Nanobody design against Drosophila V-type proton ATPase subunit F 1

The target was subunit F 1 of the V-type proton ATPase of Drosophila melanogaster, part of the central stalk of an ATP-driven proton pump. The site spanned helices, a strand and nearby loops, and mixed charged side chains with exposed hydrophobic ones.

Target sequence: MALHSAIKGKLISVIGDEDTCVGFLLGGVGEINKNRHPNFMVVDKNTAVSELEDCFKRFLKRDDIDIILINQNCAELIRHVIDAHTSPVPAVLEIPSKDHPYDASKDSILRRARGMFNPEDLVR

Starting nanobody (VHH) sequence: EVQLVESGGGVVQPGGSLRLSCAASGFTLSKQTSYWYRQAAGIERELIAAIIRSGKIRYVDSVKGRFTISRDNSENTMYLQMNSLRAEDTGLYYCATLIKPPGGYSFLYWGQGTLVTVSS

Predicted complex (target, then binder):
Amino acid sequence: MALHSAIKGKLISVIGDEDTCVGFLLGGVGEINKNRHPNFMVVDKNTAVSELEDCFKRFLKRDDIDIILINQNCAELIRHVIDAHTSPVPAVLEIPSKDHPYDASKDSILRRARGMFNPEDLVR
Amino acid sequence: EVQLVESGGGVVQPGGSLRLSCAASGFTLSKQTSYWYRQAAGIERELIAAIIRSGKIRYVDSVKGRFTISRDNSENTMYLQMNSLRAEDTGLYYCATLIKPPGGYSFLYWGQGTLVTVSS
């Protein structure tokens, strides 16, 4: 059983507004159980930027998270931390929200991955 | 102390109905986002319904039109009415609530689960 637990898939985490987080959870993104901290963070108008930054850094350090999805408007608040993260894992993917359309010119992955494909292809 | 206790599970024939309850203590249920999850044998827990702090309700597609989440604030209890049950609805049903203590980080608090078996 320990080997089976070690083989379990890596998580995709989500940082964003409540609709974004619930939507991904309903779509089966990630695994949540009693023995793990949530792989998502709900950001609202009362969330301090320091809380957002701390949570993002914790997700970067978790060995069970391979992908972090983050609303672009949240990513803008912690751009310096995202830009400092140059390791390929976990991957950091910026996503739109209902109220904040995606802006490819601000995407840190596009700035690094020059010419591979348009960010619009990632958002579709 | 934060506690969630599920009840109402049982054995039912396909097409039948069950009503699950999630009694909360140690916090006010209506001020939090709360969830129903289920877990079939050998499969990870899946979110099936949510009631958000704003009152907005969301369901996974496979239960839309068959399951209804609700809550009774005077009893501090959340419910899941399950109609038109199918064999694939068999599993452990958990309620969960996301709570951020003052000065702390949010945690997802879970009940112990209640078993629903749909079989002929």

All structures and outcomes here came from computational prediction, with nothing measured in a lab. Each mutant was made from the best design so far, called the baseline.

The first mutant combined T33Y in CDR1 with Y105K in CDR3. Thr33 had hydrogen-bonded to target Glu18, and Tyr105 had rested against target Arg58. The pair was predicted to be detrimental to binding, so the baseline stayed. The mutant could not be placed reliably on the target, leaving no contacts to explain the loss.

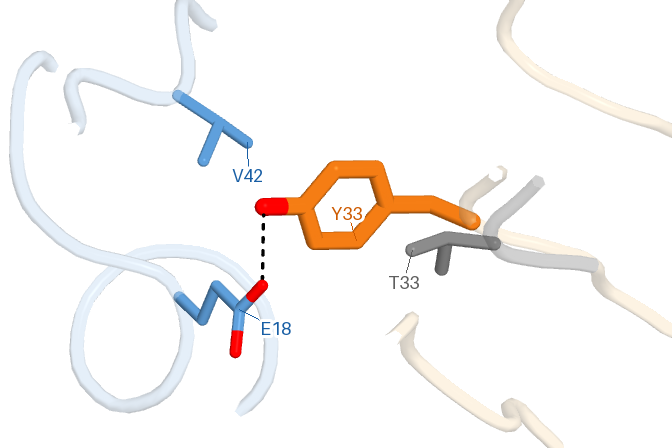
T33Y beside target Glu18 and Val42, with the old side chain gray, the new one orange and target residues blue. Each close-up shows one of several predicted models, with close polar atoms joined by dashes; the text goes by what most predictions agree on, which may be fewer bonds.

Y105Q and L108F changed two CDR3 residues that had touched target Arg58 and Ile32, respectively. With both included, the binder was expected to track the baseline closely, and neither was kept. Gln105 stayed against target Arg58 and hydrogen-bonded to His37, while Phe108 covered target Ile32 and Phe40. Binder Lys100 traded its salt bridge with target Glu51 for a hydrogen bond to the Val42 backbone, so gains and losses may have cancelled.

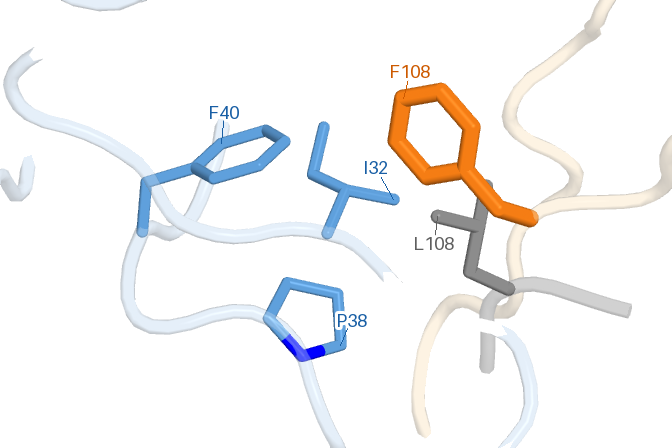
L108F with target Ile32, Pro38 and Phe40.

K56W and K100H replaced two lysines. Lys56 in CDR2 had formed a salt bridge with target Asp19 while lying near target Lys98, and Lys100 had paired with target Glu51. The variant was computed to reduce affinity and was dropped. No dependable model of the complex emerged, though giving up positive charges opposite acidic residues was a plausible cause.

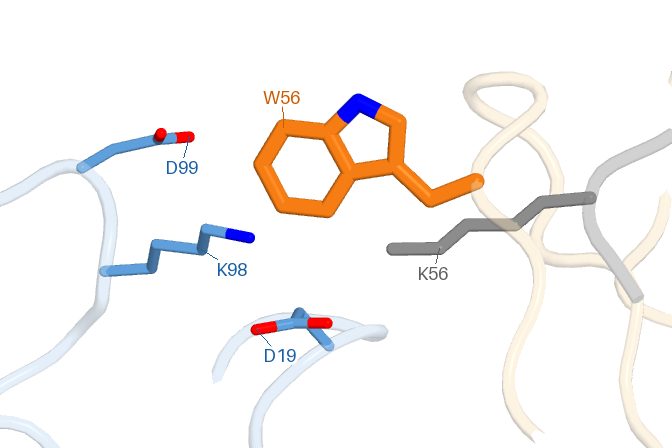
K56W with target Asp19, Lys98 and Asp99.

I52L, P102G and F107V came together. Ile52 in CDR2 had lain against target Glu18 and Val22. In CDR3, Pro102 had no lasting contact, and Phe107 had touched target His37. With these changes, the binder was predicted to bind more tightly, and it became the baseline. Leu52 kept the old contacts and also reached target Asp19, although binder Arg58 lost its hydrogen bond to that residue's backbone. Gly102 and Val107 had no regular partners. Leucine may have fitted the helix better, or CDR3 may have settled more easily, but the effects could not be separated.

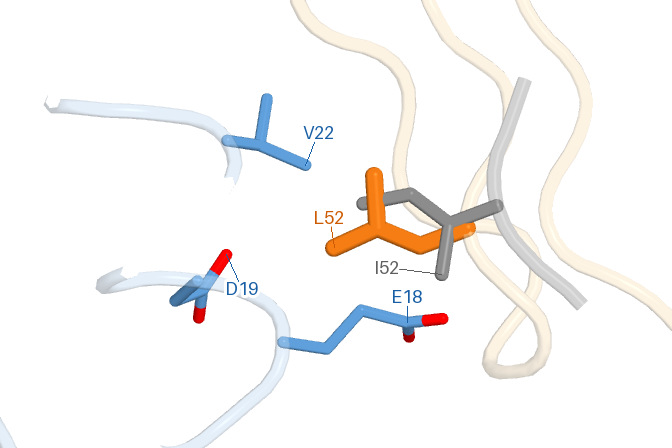
I52L with target Glu18, Asp19 and Val22.

T33I was paired with R58M. Thr33 had hydrogen-bonded to target Glu18, while binder Arg58 in CDR2 had formed a salt bridge with target Asp19 and stretched across Val22 and Leu26. The prediction was a large detriment to binding, and the baseline stood. The binding mode was uncertain. Removing polar partners for two adjacent acidic residues at once may have been costly.

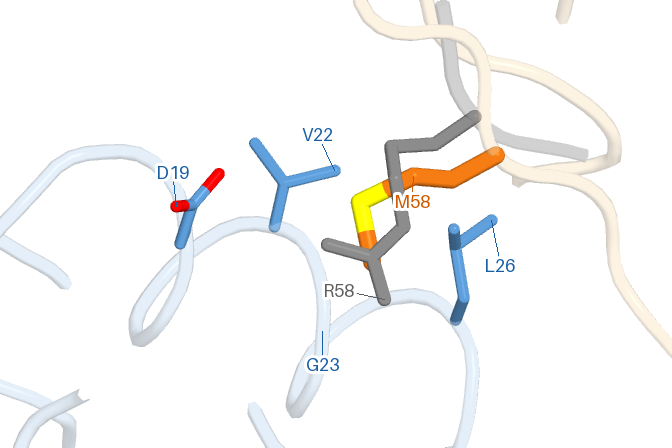
R58M with target Asp19, Val22, Gly23 and Leu26.

Y35M and R53Y followed. Tyr35 in CDR1 had only grazed target Val22 and Phe40. Arg53 in CDR2 had made salt bridges with target Glu18 and Asp44, plus a backbone hydrogen bond to Glu18. Carrying both changes, the binder was expected to perform about like the baseline, which was retained. Met35 had no persistent contact, while Tyr53 kept the backbone bond and leaned on Glu18. The binder shifted, bringing its Pro101 onto target Val42 and restoring the bond from its Arg58 to the Asp19 backbone, which perhaps offset the lost salt bridges.

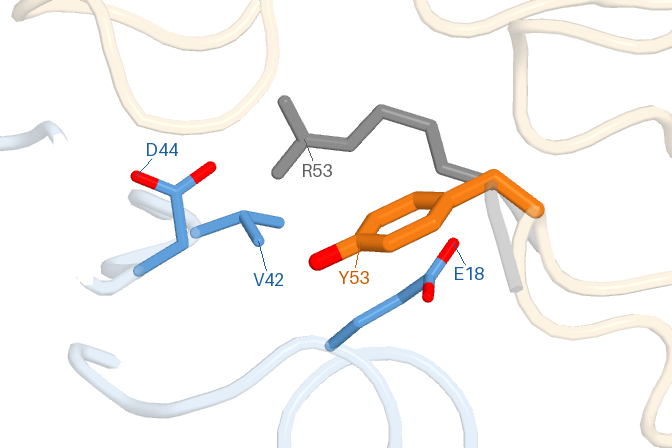
R53Y with target Glu18, Val42 and Asp44.

S106Q and L108M altered CDR3, where Ser106 had brushed target Pro38 and Leu108 had sat on target Ile32 and Phe40. The variant was modelled as affinity-enhancing and became the baseline. Gln106 lay along target Met41 and Val42 and hydrogen-bonded to the Val42 backbone. Met108 kept leucine's partners, and binder Arg45 came against target Lys34. Glutamine's longer reach to the strand was a plausible reason, though the flexible methionine may also have helped.

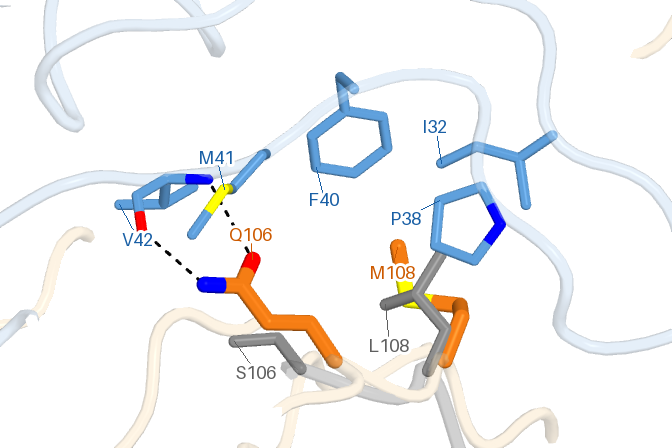
L108M and S106Q with target Ile32, Pro38, Phe40, Met41 and Val42.

L52Y and Y105D were tried next. Leu52 had contacted target Glu18, Asp19 and Val22, and Tyr105 had contacted target Arg58. Once changed, the binder was predicted to bind more loosely, so the mutant was set aside. Tyr52 added a hydrogen bond to Asp19, and Asp105 formed a salt bridge with target Arg58. However, binder Arg53 lost its backbone bond to Glu18, and binder Arg45 left target Lys34. The larger ring may have disturbed CDR2, but the contacts gave no clear explanation.

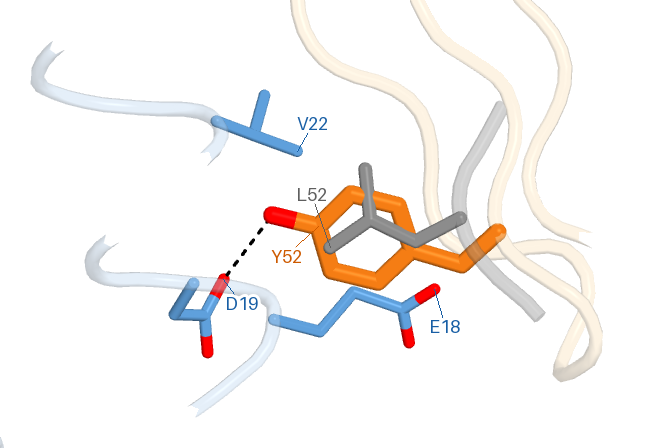
L52Y with target Glu18, Asp19 and Val22.

T33I returned alongside Y105R. Thr33 had touched and hydrogen-bonded to target Glu18, and Tyr105 still lay on target Arg58. The pair was predicted to benefit binding and was carried forward as the baseline. Ile33 met target Val42, and binder Ser54 picked up hydrogen bonds to Glu18. Arg105 lay against target His37 and Arg58, despite sharing the latter's charge. The gain may have come from adding a hydrophobic contact while keeping Glu18 bonded, or from arginine's reach to His37. Given T33I's earlier showing with R58M, its context evidently mattered.

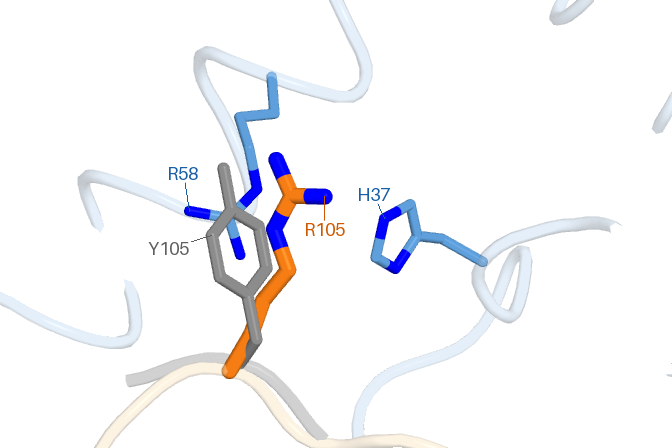
Y105R with target His37 and Arg58.

K56N, R105D and Q106Y were combined. Lys56 had paired with target Asp19, Arg105 had touched target His37 and Arg58, and Gln106 had bonded to the backbone of target Val42. With all three included, the binder was expected to fall far short of the baseline, and they were discarded. No trustworthy pose was found. Losing both the salt bridge and glutamine's hold on the strand could have weakened separate parts of the interface.

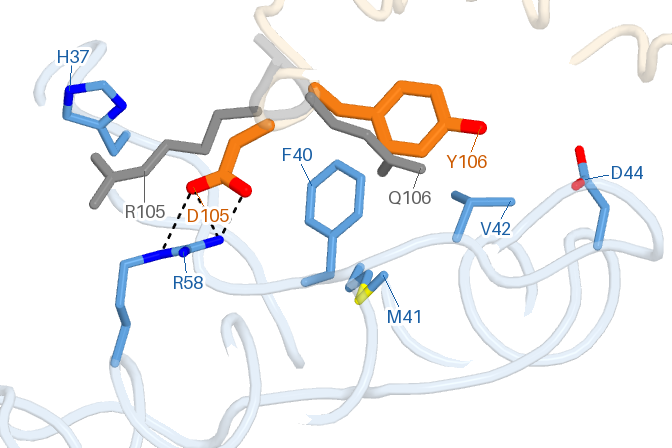
Q106Y and R105D with target His37, Phe40, Met41, Val42, Asp44 and Arg58.

S54K and R58I changed CDR2, where Ser54 had hydrogen-bonded to target Glu18 and binder Arg58 had covered target Val22 and Leu26. The variant was computed to reduce affinity sharply and was not kept. Ile58 retained both hydrophobic partners, but Lys54 found no stable contact. Binder Arg53 also lost its backbone bond to Glu18, and binder Leu52 came off Val22. This suggested that a long lysine could not stand in for serine's short-range hydrogen bonds, even beside an acidic residue.

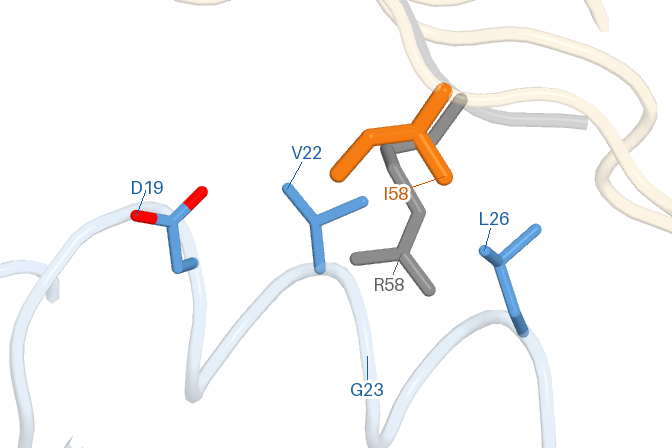
R58I with target Asp19, Val22, Gly23 and Leu26.

R58M was then joined by G103D. Binder Arg58 had lain over target Val22 and Leu26, while Gly103 in CDR3 had no regular partner. With these changes, the binder was predicted to hold the target more loosely, and the baseline remained. Met58 kept arginine's contacts, and Asp103 engaged nothing consistently. Elsewhere, binder Met108 left target Phe40 and binder Trp110 left target Ile32. Either the lower positive charge or a less flexible CDR3 could have been responsible.

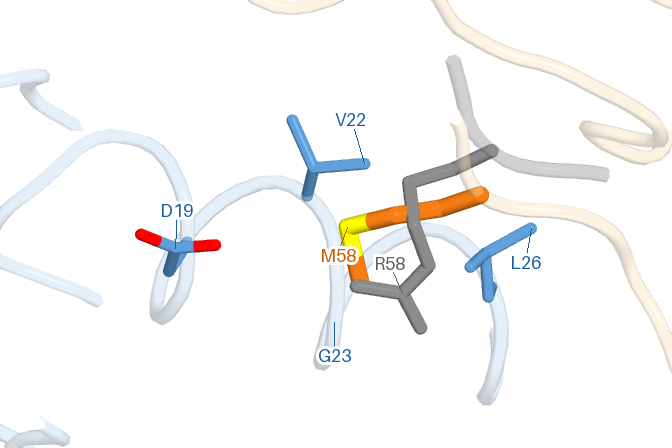
R58M beside target Asp19, Val22, Gly23 and Leu26.

R58L and R105T replaced two binder arginines, the first lying on target Val22 and Leu26 and the second on target His37 and Arg58. The pair was predicted to be highly detrimental to binding and was rejected. The complex was too uncertain for contacts to be read, although losing two positive charges may have weakened attraction to the site's acidic residues.

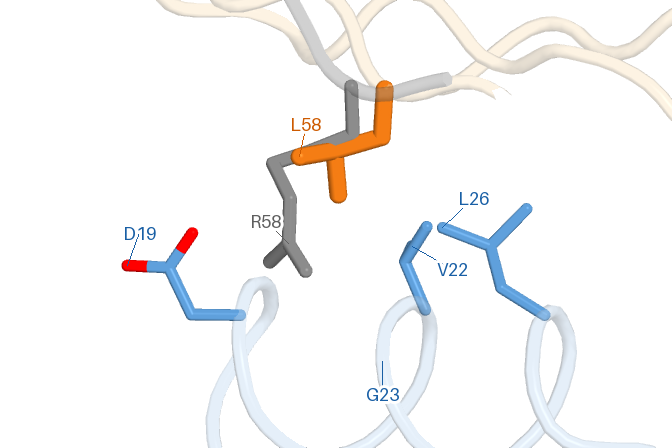
R58L with target Asp19, Val22, Gly23 and Leu26.

R53T, R58M and R105I replaced those same arginines along with Arg53, which had a salt bridge to target Asp44 and a backbone bond to target Glu18. This binder was expected to underperform the baseline and was not adopted. Thr53 hydrogen-bonded to Glu18 while binder Ser54 lost a bond to it. Met58 still covered target Val22 and Leu26, and Ile105 touched target Arg58 but not His37. Reduced positive charge was again a possible cause, even though binder Lys100 took up a salt bridge with Asp44.

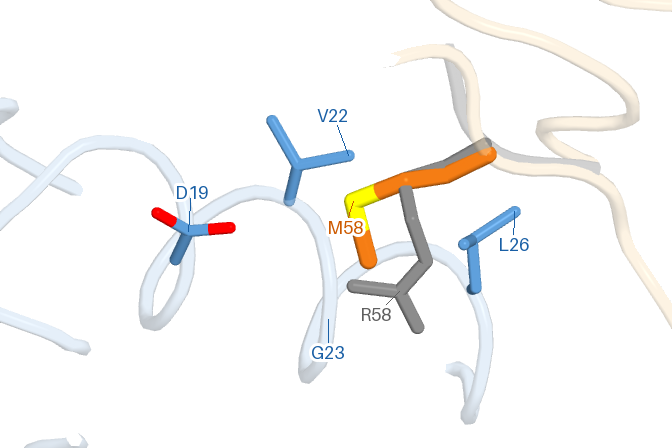
R58M near target Asp19, Val22, Gly23 and Leu26.

The best design overall was the baseline established by T33I and Y105R, which also carried I52L, P102G, F107V, S106Q and L108M. It was predicted to bind far better than the starting nanobody, with moderate confidence in the modelled interface.

Final sequence: EVQLVESGGGVVQPGGSLRLSCAASGFTLSKQISYWYRQAAGIERELIAAILRSGKIRYVDSVKGRFTISRDNSENTMYLQMNSLRAEDTGLYYCATLIKPGGGRQVMYWGQGTLVTVSS

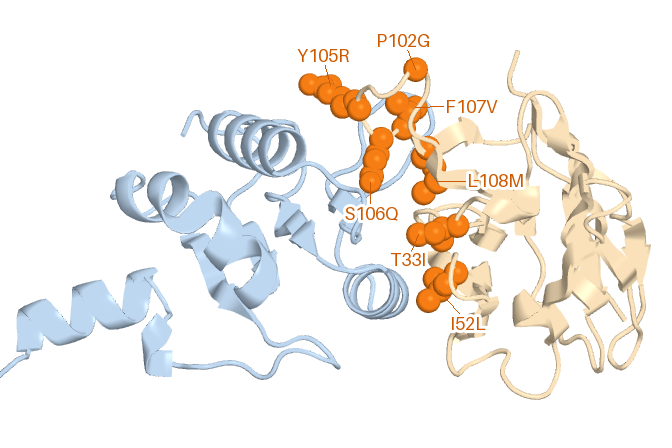
The whole final complex, with the target pale blue, the binder pale orange and side chains that differ from the start as orange spheres.

The predictions favored a binder that met the target's acidic residues with polar and positive groups. Binder Ser54 and Arg53 hydrogen-bonded to target Glu18, while binder Arg53, Lys56 and Lys100 paired with target Asp44, Asp19 and Glu51, respectively. The hydrophobic helix face of target Val22, Leu25 and Leu26 was covered by binder Tyr35, Leu47, Leu52 and the long side chain of Arg58. Over target Ile32, Phe40 and Val42, the favored design placed hydrophobic Ile33, Leu98, Met108 and Trp110. It also used long polar side chains in CDR3, with Gln106 reaching the strand's backbone and Arg105 lying against target His37 and Arg58.

Because changes always came in groups, preferences at single positions remained inferences. Still, every mutant that replaced binder Lys56, or put a hydrophobic residue in place of binder Arg58, was predicted to bind worse, even where the packing at position 58 survived. Tyrosine at binder position 33 or 52, lysine at 54 and aspartate at 105 also appeared only in disfavored mutants. Overall, the predictions favored keeping CDR2's positive charges and hydrogen bonds while extending contact along the target's strand.